Biochemist: The target is ribonuclease HII from the Terrabacteria group.

Target sequence: MSTLDLFNYDARYVDIVAGCDEVGRGPLAGPVTVAACIMPHGFFIEGINDSKKLSEKKREQLFEKIIKVAKYEVCSIEPKVIDQINILEATKLAMKTVISKLNAPLTLVDAVNLDIPQKTVSIIKGDATSYSIAAASIIAKVIRDRLMREYDELYPQYGFADNKGYGTSAHILALKTYGETPIHRKSFIKNFI

Starting minibinder: MLPIPGTDWSYVEMGEDDDGDYISFVSDDGEEVKLYLDEIPGWYSLNIEELLEEAEKELERRR

Predicted starting complex, target first:
């Protein structure tokens, strides 16, 4: 679907809409990050699409354009909390947090159903369907990727700049060689190392 | 690659693609399979060792 197709999808809603999406459910290290954003009504940024379909360079360029015009909120849930409440509940907690802070009349949420007072609509493959969710997906992905690059500087042995915390063969070898860091999700890696 | 004892599968990696977060495996015969985390029952409450056990059960079901 084109950026225009995504943009026109959101036009079906009379209310000002926010989009909400997450990144980082599966990694062995780092937070899960959720973003929500309101794009200005009628404001079209060519190239906004599902963050996973974009190169890192393109995502960074779009991110800079988006944050100049959007009202947005971001919430990252740290590994310690993920260990305590599991990844699904951590994701929902972050979503509830950003939706509450942004306080849009309507929030379009990628795939997740939330039991909250704020008005939400859950959209299957929402980041490939809704312009607002696609914009949120870019914000979440860029911010989480930047955090993981920062963690790569602090813990250079694990390859975080490239693997973003995912359990690649190299990451697992580093875990066996050097042990875990404070940003590893202990609940994900327990008994594996 | 990490061999899974008692099977012909080896763990290759975890990653993400357009369809979501996944675990990939390769068989001794070179067959590659991706299992998306949402396809693994209860994955969100499992450690990696438990996740690999559930993934192995799912791989065998697909045979």
């Amino acid at each position: 679907m084109s950026t225009l197709d995504l943009f026109n999808y959101d036009a079906r809603y009379v209310d000002i809409v926010a989009g909400c999406d997450e990144v980082g459910r599966g990694p062995l290290a780092g937070p899960v990050t959720v973003a929500a954003c309101i794009m200005p009504h009628g404001f079209f940024i060519e190239g906004i699409n599902d963050s996973k379909k974009l190169s890192e360079k393109k995502r960074e360029q779009l991110f800079e354009k988006i944050i100049k015009v959007a009202k947005y909120e971001v919430c990252s849930i740290e590994p310690k909390v993920i260990d305590q409440i599991n990844i699904l509940e951590a994701t929902k907690l972050a979503m509830k947090t950003v939706i509450s802070k942004l306080n849009a009349p309507l929030t379009l949420v990628d795939a997740v159903n939330l039991d909250i007072p704020q008005k939400t609509v859950s959209i299957i493959k929402g980041d490939a369907t809704s312009y607002s969710i696609a914009a949120a997906s870019i914000i979440a992905k860029v911010i989480r990727d930047r955090l993981m690059r920062e963690y790569d500087e602090l813990y250079p042995q694990y390859g975080f700049a490239d693997n973003k915390g995912y359990g690649t063969s190299a990451h697992i070898l580093a875990l066996k060689t050097y042990g875990e860091t404070p940003i590893h999700r202990k609940s994900f890696i327990k008994n594996f190392i | 690659m990490l061999p899974i004892p008692g099977t012909d599968w080896s763990y290759v990696e975890m990653g993400e693609d357009d369809d979501g977060d996944y675990i990939s495996f390769v068989s001794d015969d070179g067959e590659e399979v991706k299992l998306y985390l949402d396809e693994i029952p209860g994955w969100y409450s499992l450690n990696i060792e438990e996740l690999l056990e559930e993934a192995e059960k799912e791989l065998e079901r697909r045979r």

Structural biologist: Every structure and every gain or loss in binding here is computed, not measured.

Biochemist: What does D21->P do in the binder's second strand?

Structural biologist: D21 hydrogen-bonds to the target's Y166 and G26 backbone. The substitution is predicted to weaken binding. No reliable pose emerges; proline probably sacrifices those bonds and may distort the strand.

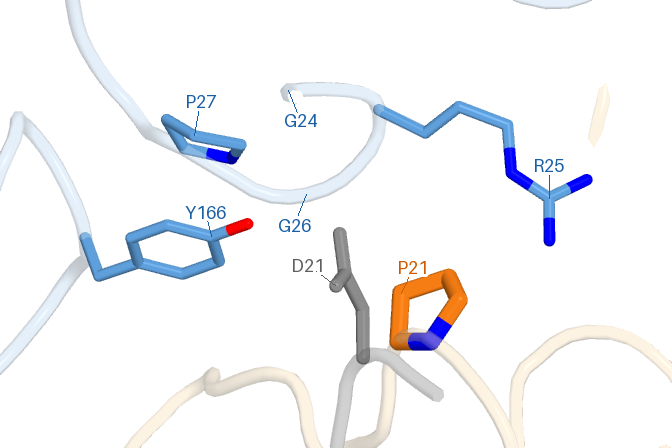
D21->P near target G26 and Y166, with the old side chain gray, the new one orange and target residues blue. In every panel, a dashed line is a polar contact in that particular model; the text follows the consensus of the predictions, so the two can differ.

Biochemist: And M14->K, in the first strand?

Structural biologist: M14 rests against target G26 and G167, pairing backbones with G167. Lysine comes out behind in the prediction. Its placement is uncertain, but a charge may be costly against these glycines.

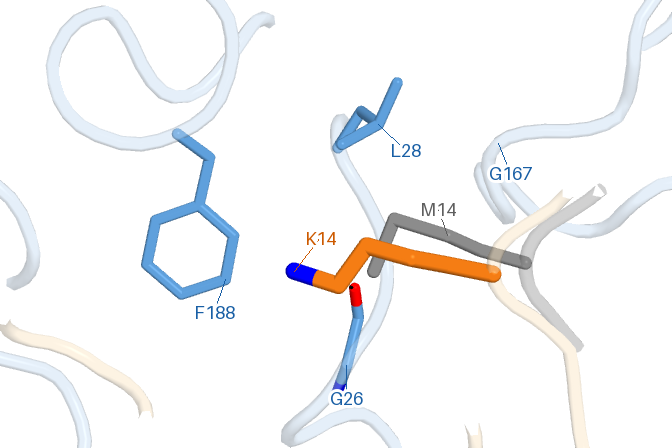
M14->K beside target G26, L28, G167 and F188.

Biochemist: What about M14->I?

Structural biologist: Replacing that same glycine-facing methionine is predicted to strengthen binding greatly, making this the baseline. I14 keeps the backbone bond and G26 contact and reaches target F192, as does binder I23, while binder I48 and L52 lose packing there. A branched hydrophobe probably suits both strand and surface.

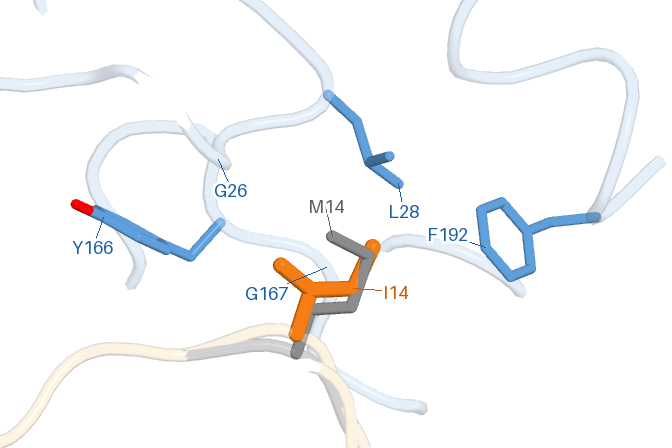
M14->I among target G26, G167 and F192.

Biochemist: How does E16->T/I48->P fare?

Structural biologist: First-strand E16 forms a salt bridge with target K141 and hydrogen-bonds to Y166; helical I48 grazes target N191 and F192. Predicted binding is reduced. T16 retains only packing against Y166, and P48 meets N191. Lost polar bonds or proline in the helix could be responsible.

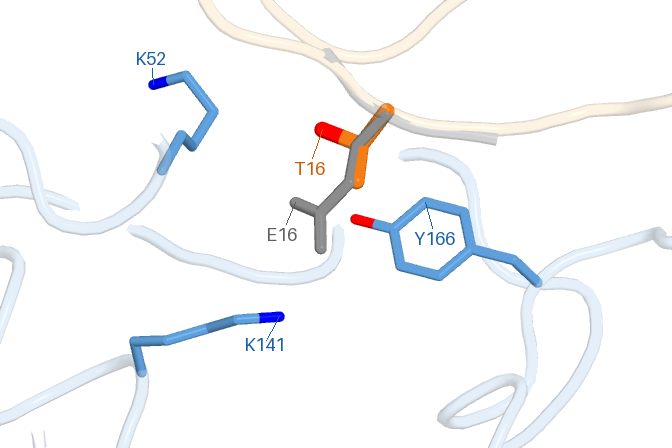
E16->T near target K52, K141 and Y166.

Biochemist: What happens with D21->A?

Structural biologist: D21 lies against target G26 and Y166, hydrogen-bonding to both. Alanine comes out far behind in the prediction, with no dependable pose. Together with the proline result, this suggests the carboxylate itself matters.

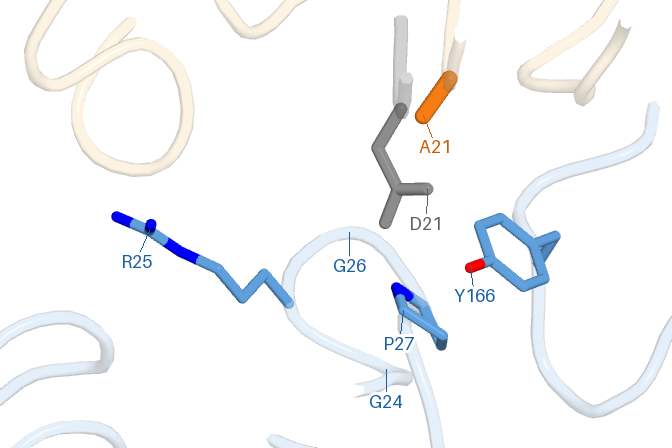
D21->A beside target R25, G26 and Y166.

Biochemist: And W43->R, in the binder's loop?

Structural biologist: W43 sits against target R25, I87 and F188. The variant is less likely to bind, by the model. Arginine gives up that packing and puts a positive charge near R25, probably causing repulsion.

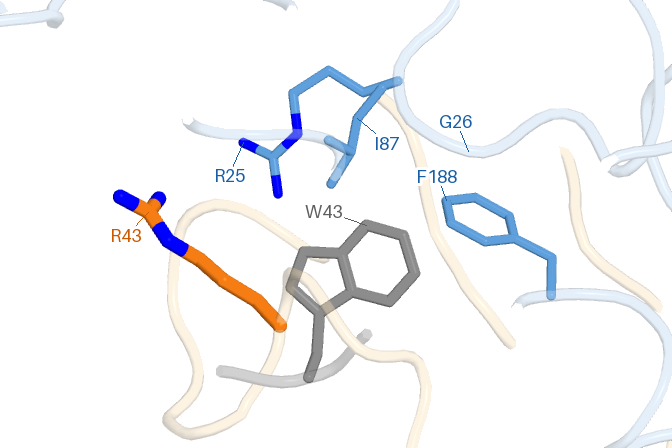
W43->R near target R25, I87 and F188.

Biochemist: What about Y44->R next door?

Structural biologist: Y44 covers target N86, I87 and L88. Predicted binding is sharply reduced. The model cannot place this variant confidently, but that largely hydrophobic patch plausibly prefers a ring to a charge.

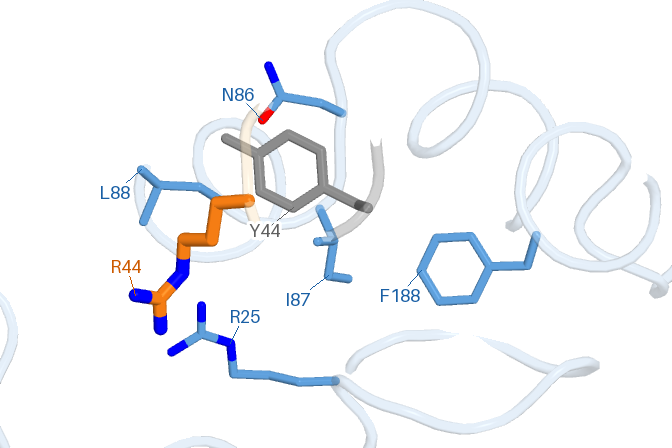
Y44->R laid onto the earlier pose, near target N86, I87 and L88.

Biochemist: How does I48->L compare?

Structural biologist: I48 only brushes target N191 and F192. Leucine comes out ahead in the prediction and joins the baseline. It packs against target F192 and makes a backbone hydrogen bond with F188, while binder L2 also gains F192. Leucine's different branching may seat the helix better.

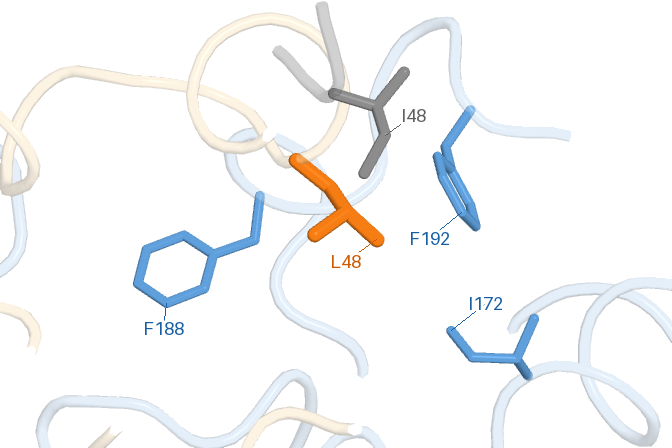
I48->L near target F188 and F192, with the old binder laid onto the new pose.

Biochemist: What does I14->H/D17->L do?

Structural biologist: I14 contacts target G26 and pairs with G167; D17, on the same strand, skims target K52. The pair is predicted to weaken binding greatly, leaving no trustworthy pose. Histidine may be too polar here, though its effect is not isolated.

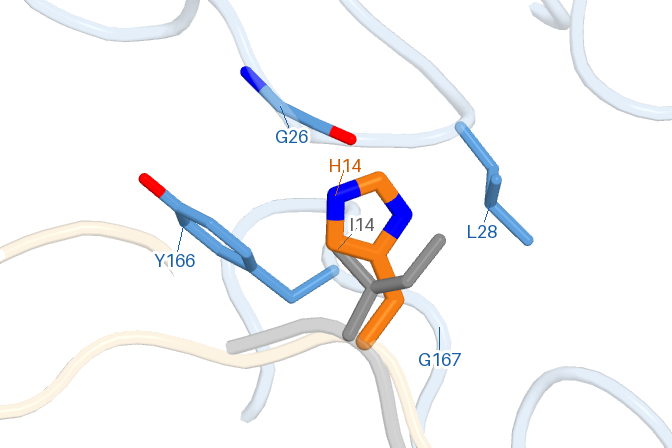
I14->H beside target G26, Y166 and G167.

Biochemist: And V12->L/L48->V?

Structural biologist: First-strand V12 bonds through its backbone to target S169, and L48 engages target F188 and F192. Predicted binding is reduced. L12 keeps its bond, but V48 merely grazes target N191, suggesting valine fits less well, although either substitution could contribute.

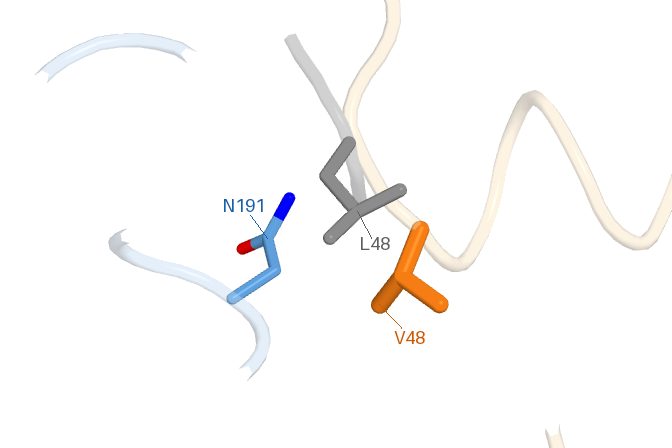
L48->V near target N191, with the old binder laid onto the new pose.

Biochemist: What about V12->L/Y44->W?

Structural biologist: V12 has that S169 bond, and Y44 now rests on target L88 alone. Predicted binding is improved, and both substitutions enter the baseline. W44 spans target N86, I87 and L88, while binder L12 and L48 lose their backbone bonds to the target. The larger ring may explain the gain, but neither substitution appears alone.

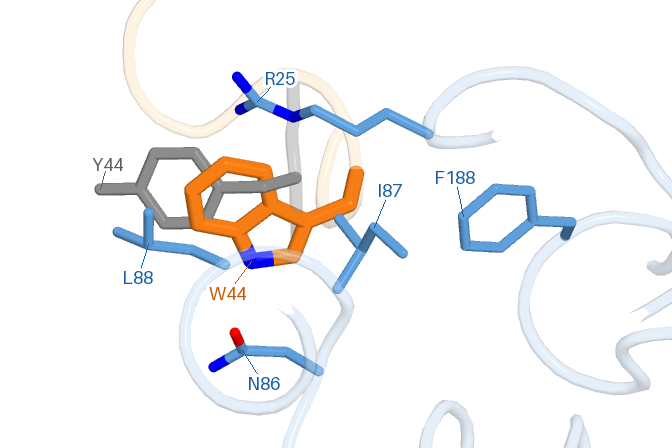
Y44->W beside target N86, I87 and L88.

Biochemist: How does E13->T/L46->Q fare?

Structural biologist: Strand residue E13 lightly touches target G167 and T168, and loop residue L46 skims target N191. The variant comes out far behind in the prediction. T13 gains a hydrogen bond to G167's backbone and Q46 stays peripheral, so the contacts don't explain the drop.

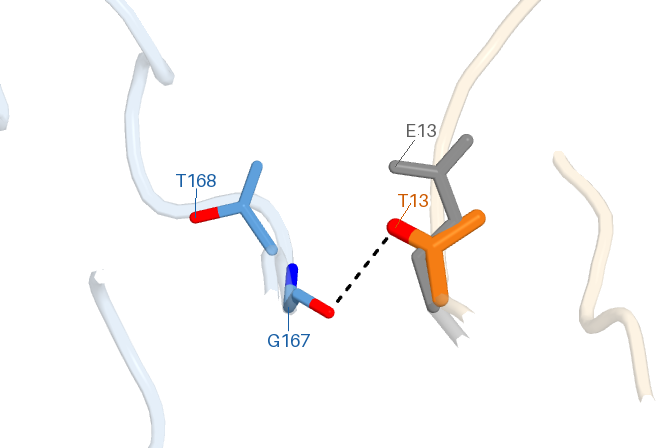
E13->T beside target G167 and T168.

Biochemist: What happens with L48->E?

Structural biologist: L48 lies against target N191 and F192. Glutamate is predicted to weaken binding greatly. The pose shifts: E48 meets target N86, I87 and F188, bonding to I87's backbone, while binder D38 loses its salt bridge to target R25, and binder Y11 and D21 lose hydrogen bonds. A charge probably sits poorly beside F192.

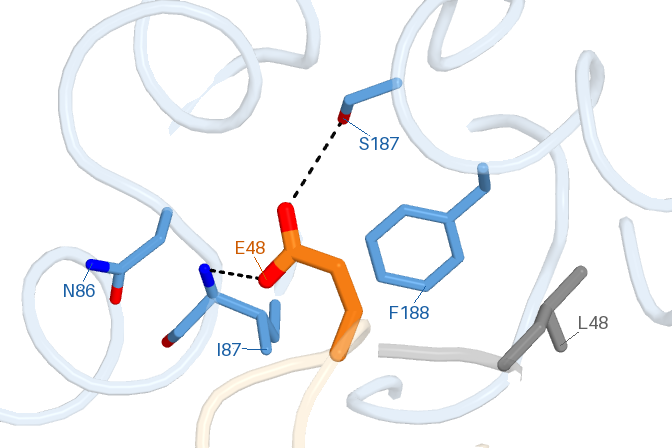
L48->E near target N86, I87 and F188, with the old binder laid onto the new pose.

Biochemist: And I14->R?

Structural biologist: I14 still rests on target G26 and pairs with G167. The variant is much less likely to bind, by the model. R14 keeps the pairing and hydrogen-bonds to G26's backbone instead of packing there. As with lysine, the cost of sheltering a charge may outweigh any benefit.

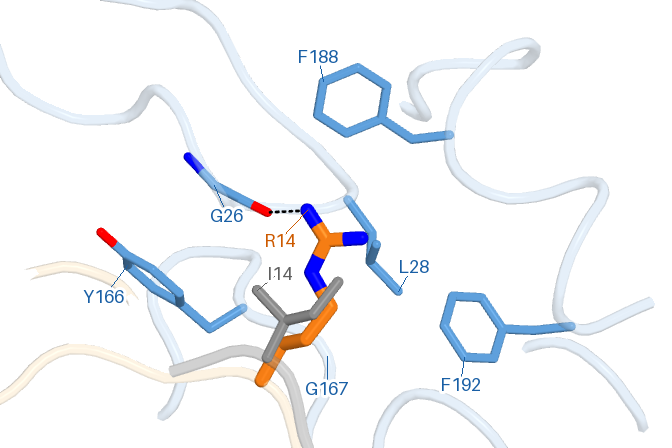
I14->R among target G26, L28, G167 and F192.

Biochemist: What does E16->L do?

Structural biologist: E16 bonds to target K141 and Y166. Predicted binding is greatly reduced. Leucine touches target K52 and Y166, but that packing apparently cannot replace the salt bridge and hydrogen bond.

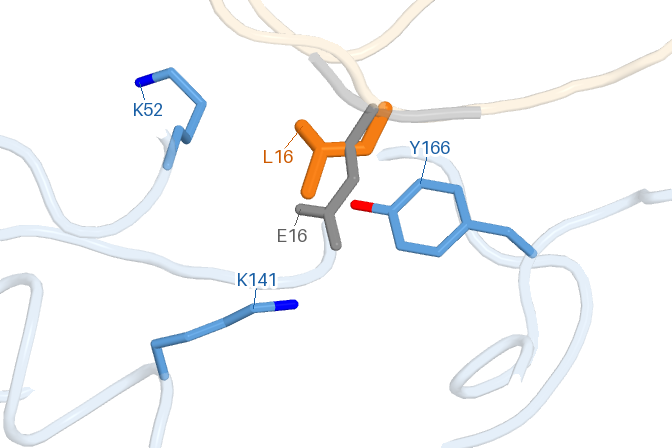
E16->L near target K52, K141 and Y166.

Biochemist: And E16->V/N47->Q?

Structural biologist: E16 has those same partners, while loop residue N47 brushes target N191. This variant falls far behind in the prediction and has no reliable pose. Losing the carboxylate would fit the other variants at 16, though N47->Q may contribute.

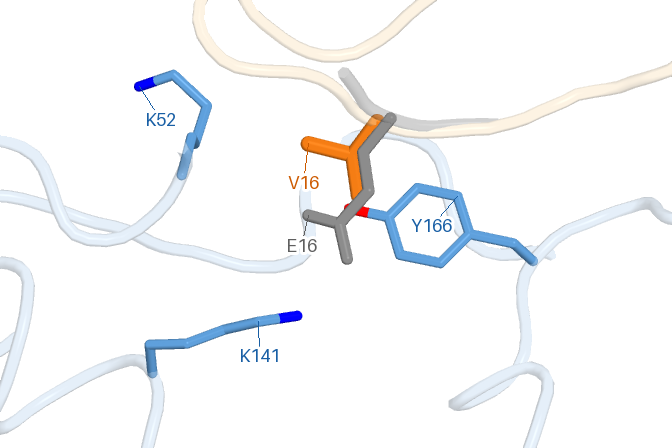
E16->V laid onto the earlier pose, near target K52, K141 and Y166.

Biochemist: Which design is best overall?

Structural biologist: The one carrying V12->L/M14->I/Y44->W/I48->L, which comes out far ahead of the start in the prediction, with a confidently modelled interface.

Its sequence: MLPIPGTDWSYLEIGEDDDGDYISFVSDDGEEVKLYLDEIPGWWSLNLEELLEEAEKELERRR

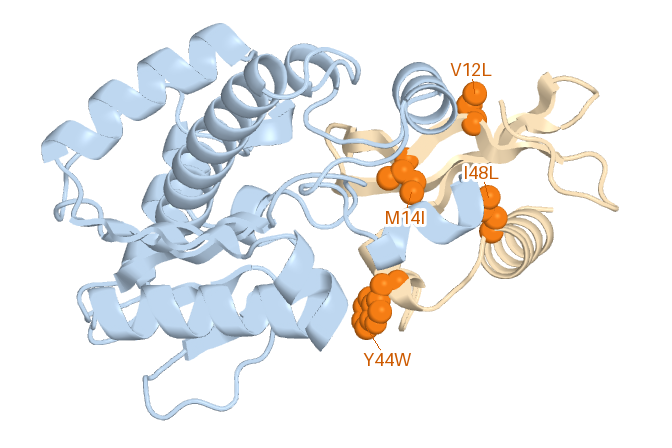
The whole complex, with the target pale blue, the binder pale orange and side chains that differ from the start as orange spheres.

Biochemist: What does this target want from a binder?

Structural biologist: The predictions favor acidic binder residues at 16, facing target K141 and Y166, and at 21, facing target G26 and Y166. Binder D38 pairs with target R25, and binder L2 and Y11 touch target F192, though no variant tests them.

For packing, they favor isoleucine at binder position 14, against target G26 and backbone-paired with G167; large aromatics at 43 and 44, over the target patch around I87; and leucine at 48, against target F192. They disfavor removing the carboxylates at 16 or 21, positive charge at 14, 43 or 44, and negative charge at 48, even where a new hydrogen bond forms.